Target, a PadR-like family transcriptional regulator from Eubacteriales (possibly one domain of it): MADFENQLKKGILSMLVLKLLKEKDMYGYEIIQKLEELSEGYHSLKEGTLYPMLYKFEDKGWVESYKVSFDEERKIPRKYYKITEHGKIEAFNQDMAWHILNEKTNKVLKYIDNKGGGNL

Starting nanobody, numbered sequentially along the chain: EVQLVESGGGLVQPGGSLRLSCAASGFTISFFTIAWFRQAPGKEREGVSGISSNIDITYYADSVKGRFTISSDNAKNTVYLQMNSLRPEDTAVYYCARPFYVSRDGYGLEDVTYWGKGTLVTVSS

This is the structural model for those sequences.
Amino acid sequence: MADFENQLKKGILSMLVLKLLKEKDMYGYEIIQKLEELSEGYHSLKEGTLYPMLYKFEDKGWVESYKVSFDEERKIPRKYYKITEHGKIEAFNQDMAWHILNEKTNKVLKYIDNKGGGNL
Amino acid sequence: EVQLVESGGGLVQPGGSLRLSCAASGFTISFFTIAWFRQAPGKEREGVSGISSNIDITYYADSVKGRFTISSDNAKNTVYLQMNSLRPEDTAVYYCARPFYVSRDGYGLEDVTYWGKGTLVTVSS
């Protein structure tokens, strides 16, 4: 069921990325690494998916970006992403929608699995 | 089951204070917005205040700003509405609600899925 599982993961990546940025500003690779670390490898986000997503977030006003050079030895500035106040509301709404989805979905599954409690 | 149970209503003189409580069960309040609405006799139900505690955002209707304060105790899964400087026009049944969507301007009646049964607040001499 790789296709089904991948569809589920894709549906929540926006919420996860915005939620990470709600906790602190991050550069792109940092977002990828943190998501993988916290999910124990379950959520793997590729640059080809992440950067178009961040562009859409900026276009919608949910995220802003800025450049920082904090390592003179590297000499390559890093582009950090920062959630906006509008983005914090959007992150909250996506998180709330996730919880509602789980509530309603579990009610259906519980009814189908058992006529008095399908706790598996 | 999702439940919202209001308490703390009663009769109070103008200028007095009351504290309403909304005890939630069946869900964790910090993942949702919890809101207070009120309905005065002969009037439409209207939004009063709301809190989205995970993002530290509160909302107040213009008519109650400066007099009412919303807060939450996430450990007790409870939201409070402290009502000070009460006026006769604050007389209403107060409802606790869980909206499913929040805009930059707050939330409306159409955004609410769960309601409490309400608690009556009467402000009169």

The site is helical, with a hydrophobic stretch of target Ile89, Phe92, Met96 and Ile100 bordered by polar residues such as Lys22, Asn93, Asp95, His99, Glu103 and Lys104. All structures and effects come from comparing predicted interfaces, and none is measured. Below, mutated residues belong to the nanobody and their contact partners to the target.

## Step 1

Histidine goes in place of Phe31, aspartate in place of Pro99 and tyrosine in place of Val102. Phe31 rests against His99, Pro99 grazes Met96, and the Val102 backbone hydrogen-bonds to Asn93. Relative to the starting design, the set seems to strongly disfavor complex formation. No reliable pose emerges, though a charge near Met96 may be costly.

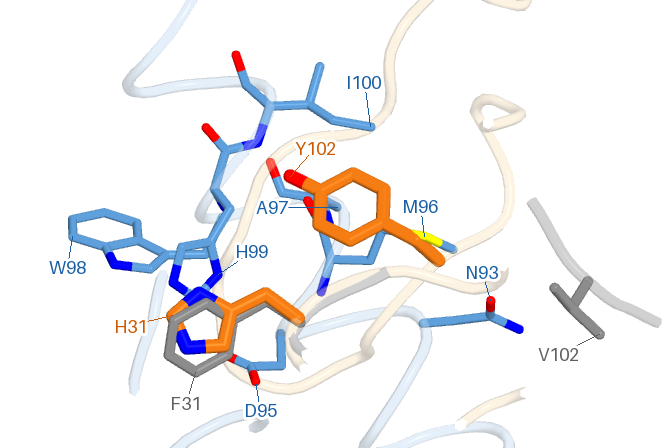
His31 and Tyr102 overlaid on the earlier pose near target Asn93, Asp95 and His99, with old side chains gray, new ones orange and target residues blue. In every panel, a dashed line is a polar contact in that particular model; the discussion ignores those that don't recur across predictions.

## Step 2

Threonine goes in place of both Ile55, which lies against Ile89 and Phe92, and Pro99, beside Met96. The pair makes the predicted interaction much weaker. Docking becomes uncertain, perhaps because threonine covers the hydrophobic patch less well or loosens CDR3.

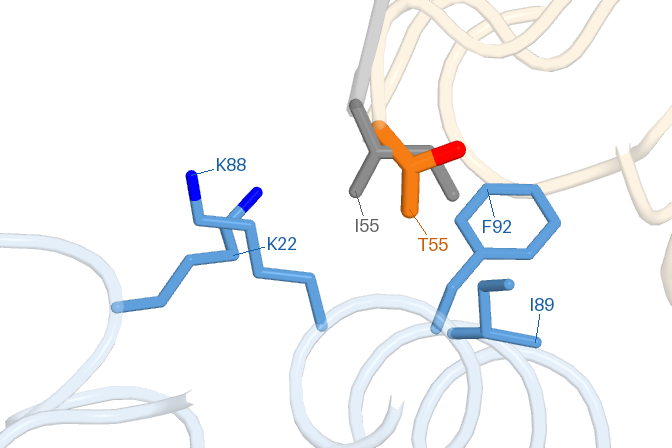
Thr55 overlaid on the earlier pose near target Lys22, Ile89 and Phe92.

## Step 3

This step puts proline in place of Gly26, tyrosine in place of Arg98 and phenylalanine in place of Tyr101. Gly26 skims Glu103, Arg98 forms a salt bridge with it, and Tyr101 leans on Asn93. The model says the set greatly weakens the interface. It cannot place the nanobody reliably, and removal of the salt bridge is one plausible cause.

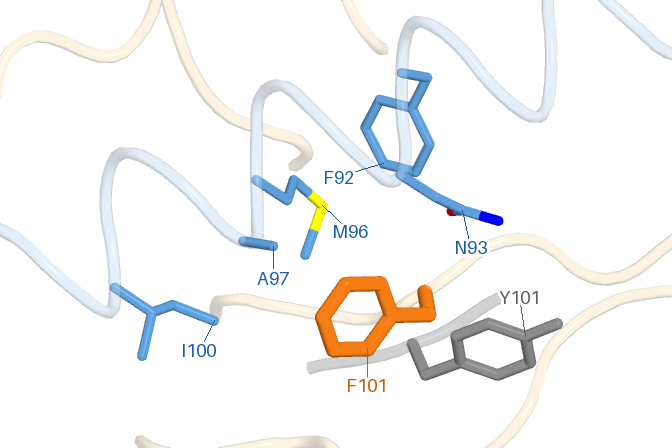
Phe101 near target Phe92, Asn93 and Met96.

## Step 4

Tryptophan goes in place of Phe31, glycine in place of Phe32 and serine in place of Arg104. Both phenylalanines contact His99, Phe32 also covers Met96 and Ile100, and Arg104 brushes His86. Placed in the running best, these mutations shift predicted binding unfavorably. The pose is unresolved, but glycine presumably leaves a gap where the Phe32 ring sat.

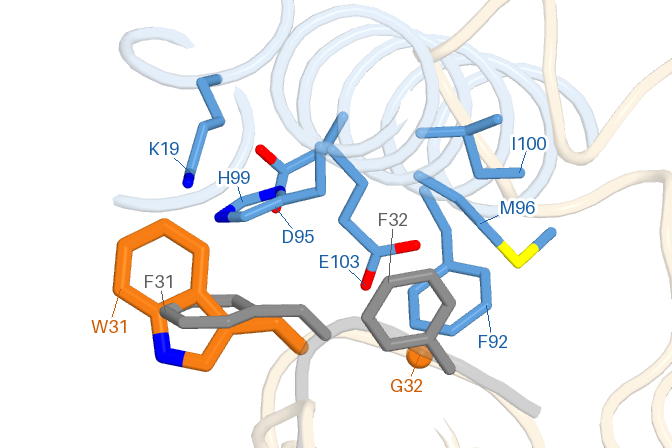
Trp31 and Gly32 overlaid on the earlier pose near target Met96, His99 and Ile100.

## Step 5

The mutations are tyrosine in place of Phe27, glutamine in place of Thr33 and isoleucine in place of Ser52. Phe27 grazes Glu103, Thr33 skims Phe92 and Met96, and Ser52 sits against Phe92. Checked in silico, this looks like a large downgrade. No dependable pose results, possibly because the bulkier residues at 33 and 52 crowd Phe92.

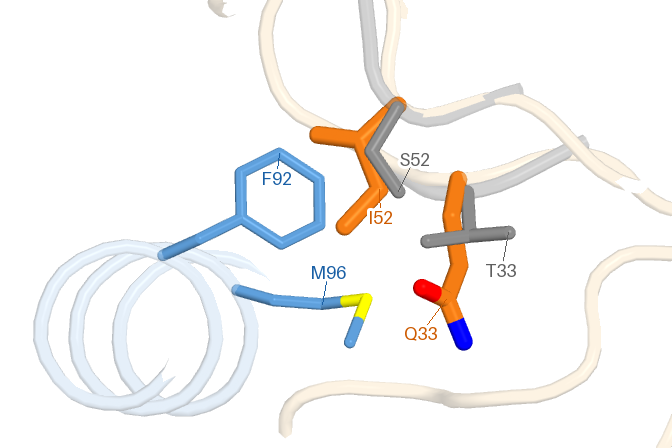
Gln33 and Ile52 overlaid on the earlier pose near target Phe92 and Met96.

## Step 6

Arginine goes in place of Phe27, isoleucine in place of Tyr101 and methionine in place of Tyr114. The old residues respectively brush Glu103, lean on Asn93 and hydrogen-bond to Lys104. The mutations roughly spare predicted affinity. The nanobody docks differently, with none of the three new residues in stable contact, so the tie says little about the original contacts. The starting design remains the running best.

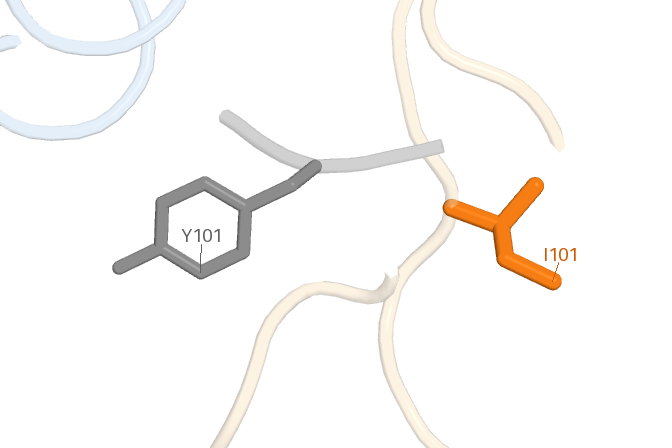
Ile101, with the old binder overlaid on the new pose and no target residue close enough to draw.

## Step 7

This step puts histidine in place of Phe31, alanine in place of Thr33 and aspartate in place of Thr113. Phe31 rests on His99, Thr33 skims Phe92 and Met96, and Thr113 has no persistent partner. The set seems to strongly favor complex formation and becomes the running best.

His31 keeps the His99 contact and adds a hydrogen bond to Asp95, while Ala33 stays in light contact. Asp113 forms a salt bridge with Lys104. The new polar pairs probably outweigh the costs: Asp113 lies near the like-charged Glu103, nanobody Arg98 nears Lys104, and nanobody Asn54 loses its backbone hydrogen bond to Lys22. No mutation can be credited alone.

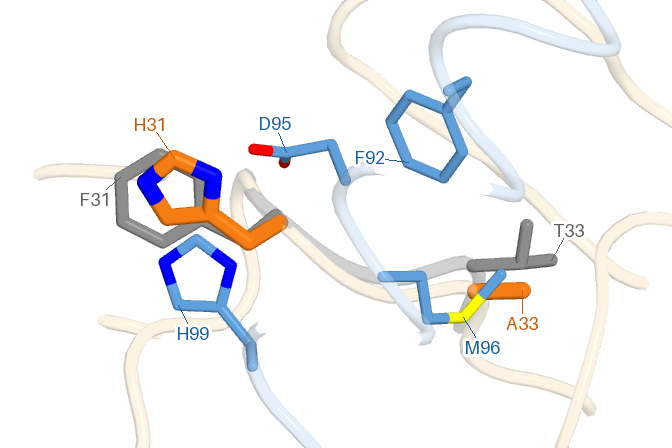
His31 and Ala33 near target Phe92, Asp95, Met96 and His99.

## Step 8

Arginine goes in place of both Gly26 and Tyr101, and tryptophan in place of Arg98. Gly26 grazes Glu103, Tyr101 brushes Asn93 and Met96, and Arg98 pairs with Glu103 close to Lys104. The set makes the modelled interaction far weaker. No clear pose forms, and as in step 3, an aromatic ring at 98 cannot supply the salt bridge.

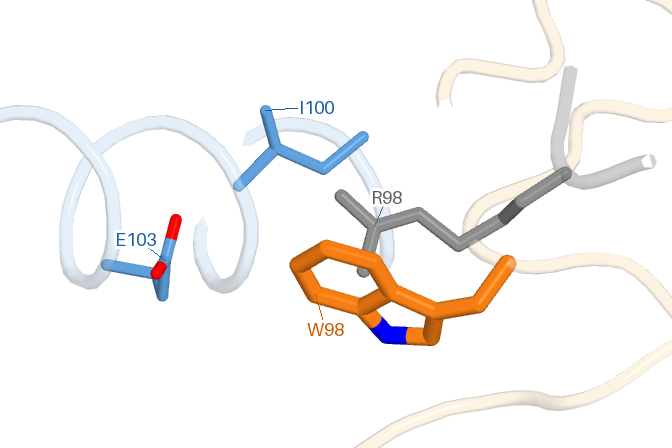
Trp98 near target Ile100 and Glu103.

## Step 9

Alanine goes in place of Ser52, against Phe92, and tyrosine in place of Val102, which contacts Phe92 and Asn93. The model says the pair strengthens the interface, and both mutations are carried forward.

Ala52 still meets Phe92. Tyr102 keeps the backbone hydrogen bond to Asn93 and spans Ile89 and Phe92, while nanobody Ala33 settles against Met96. Fuller nonpolar coverage is the likely reason. With His31 and Tyr102 both now accepted, Asp99 becomes the main suspect in step 1, although the background differs.

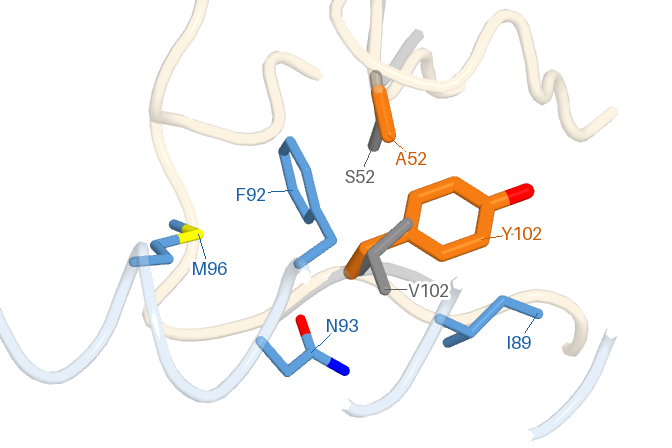
Tyr102 and Ala52 near target Ile89, Phe92, Asn93 and Met96.

## Step 10

Tyrosine goes in place of both Ile57 and Arg104, and glycine in place of Pro99. Ile57 lies against Ile89, Arg104 grazes it, and Pro99 skims Met96 and Ile100. Placed in the running best, the set shifts predicted binding very unfavorably. Tyr104 gains His86 and Ile89, but Tyr57 has no lasting contact and nanobody Tyr102 loses Phe92. Gly99 keeps its light contacts yet may let the loop slacken.

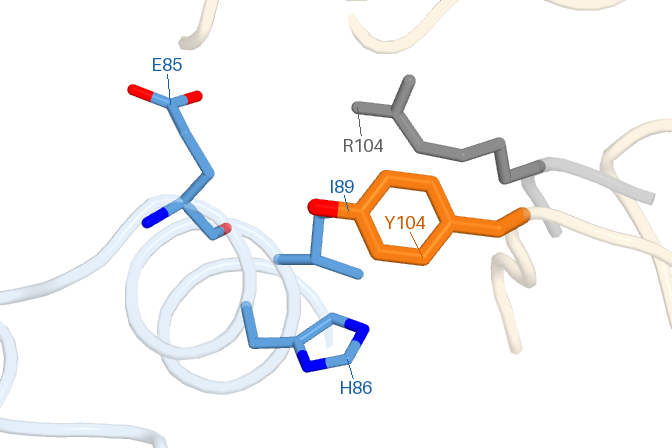
Tyr104 near target Glu85, His86 and Ile89.

## Step 11

The mutations are lysine in place of Arg98, tyrosine in place of Pro99 and methionine in place of Tyr101. Arg98 pairs with Glu103, and the other two lightly touch Met96 and its neighbors. Checked in silico, this looks like a major downgrade. The pose changes, with Tyr99 hydrogen-bonding to Asn93 and Lys98 and Met101 disengaged. Keeping a positive charge at 98 does not preserve the salt bridge in this combination.

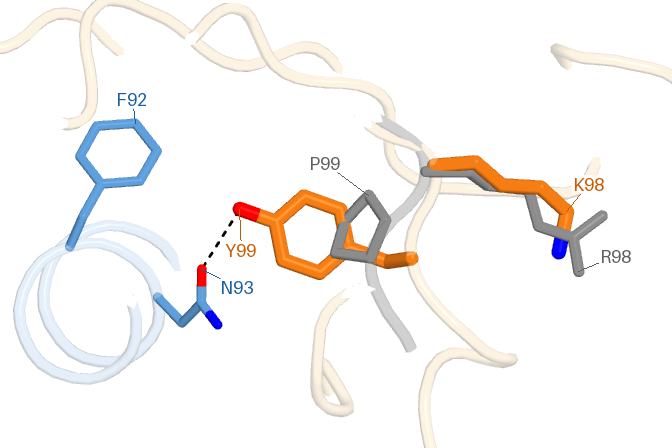
Tyr99 and Lys98 with target Phe92 and Asn93, the old binder overlaid on the new pose.

## Step 12

Leucine goes in place of Pro99, which skims Met96 and Ile100, and lysine in place of Arg104, which brushes Ile89. The mutations compromise predicted affinity. Leu99 keeps the same light contacts and Lys104 has none that persist. Such small differences explain little, and proline may matter mainly for loop shape.

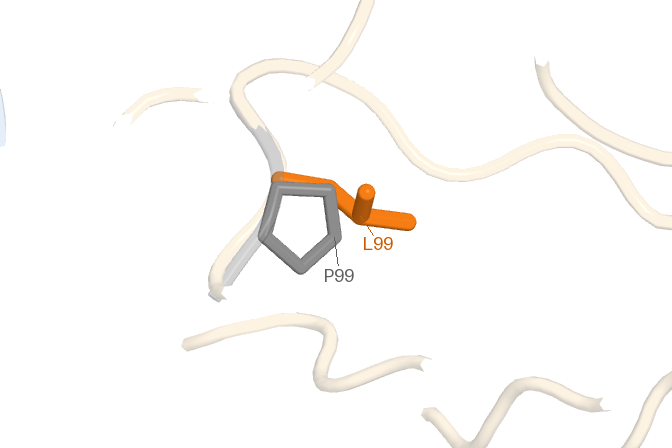
Leu99, with no target residue close enough to draw.

## Step 13

This step puts alanine in place of Gly26, asparagine in place of Ile55 and valine in place of Phe100. Gly26 grazes Glu103, Ile55 nestles among Lys22, Ile89 and Phe92, and Phe100 skims Met96 and Ile100. The set seems to disfavor complex formation. Val100 keeps its light contacts, but Ala26 and Asn55 disengage and nanobody Asn54 loses Phe92. As in step 2, a polar residue at 55 probably suits this patch poorly.

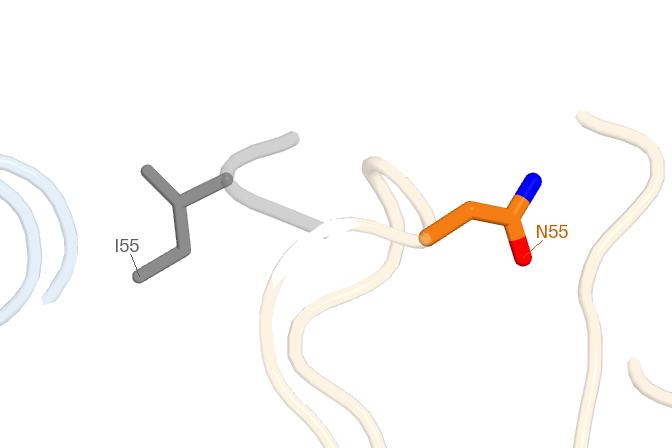
Asn55, with the old binder overlaid on the new pose and no target residue close enough to draw.

## Step 14

Aspartate goes in place of Asn54, against Phe92, and glycine in place of Tyr102, which covers Ile89 and Phe92 and bonds to Asn93. The pair makes the predicted interaction much weaker. The pose is undetermined, plausibly because Phe92 loses an aromatic partner and gains a charged neighbor.

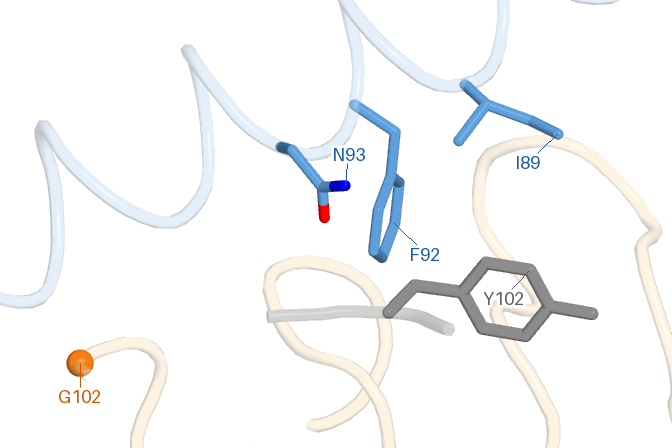
Gly102 overlaid on the earlier pose near target Ile89, Phe92 and Asn93.

## Step 15

Glycine goes in place of Ile57, phenylalanine in place of Pro99 and proline in place of Phe100. Ile57 contacts Ile89, and the other two graze Met96 and Ile100. The model says the set severely weakens the interface. No trustworthy pose remains, perhaps because Ile89 loses cover and moving the proline reshapes CDR3.

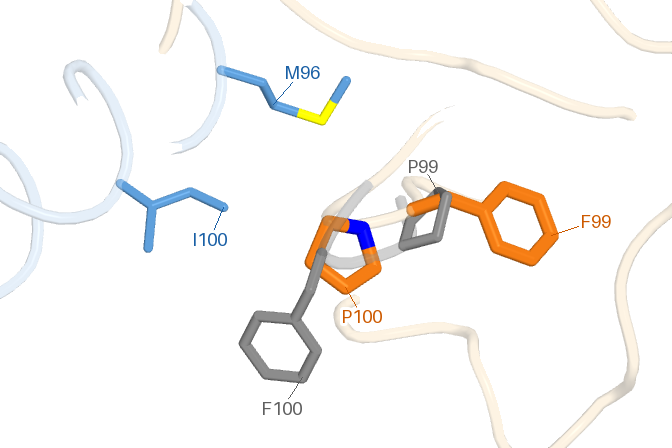
Phe99 and Pro100 near target Met96 and Ile100.

## Final design

The best design overall comes from step 9 and carries His31, Ala33, Ala52, Tyr102 and Asp113. It is predicted to bind far better than the start, with moderate confidence in its interface.

Final sequence: EVQLVESGGGLVQPGGSLRLSCAASGFTISHFAIAWFRQAPGKEREGVSGIASNIDITYYADSVKGRFTISSDNAKNTVYLQMNSLRPEDTAVYYCARPFYYSRDGYGLEDVDYWGKGTLVTVSS

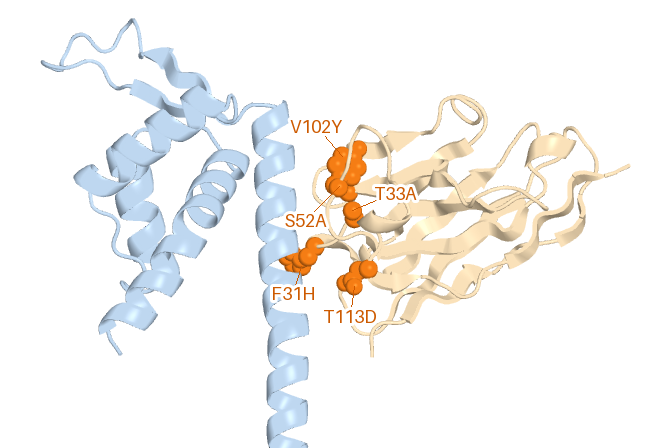
The final complex, with the target pale blue, the binder pale orange and side chains that differ from the start as orange spheres.

## What the target wants

The predictions favor nonpolar cover along the target's hydrophobic stretch. Nanobody Ile55, Ile57 and Tyr102 gather around Ile89 and Phe92, Phe32 covers Met96, His99 and Ile100, and small alanines fit at 33 and 52. At the edges they favor matched polar partners: nanobody His31 with target Asp95, Arg98 with Glu103, and Asp113 and Tyr114 with Lys104. The backbone at nanobody position 102 hydrogen-bonds to Asn93.

The predictions argue against polar residues at 55, a charge at 54, added bulk at 33 and 52, and glycine at 32, 57 or 102. Every variant replacing nanobody Arg98 or Pro99 also fares worse, even though the proline makes little contact. Because mutations always come in groups, each of these preferences is an inference.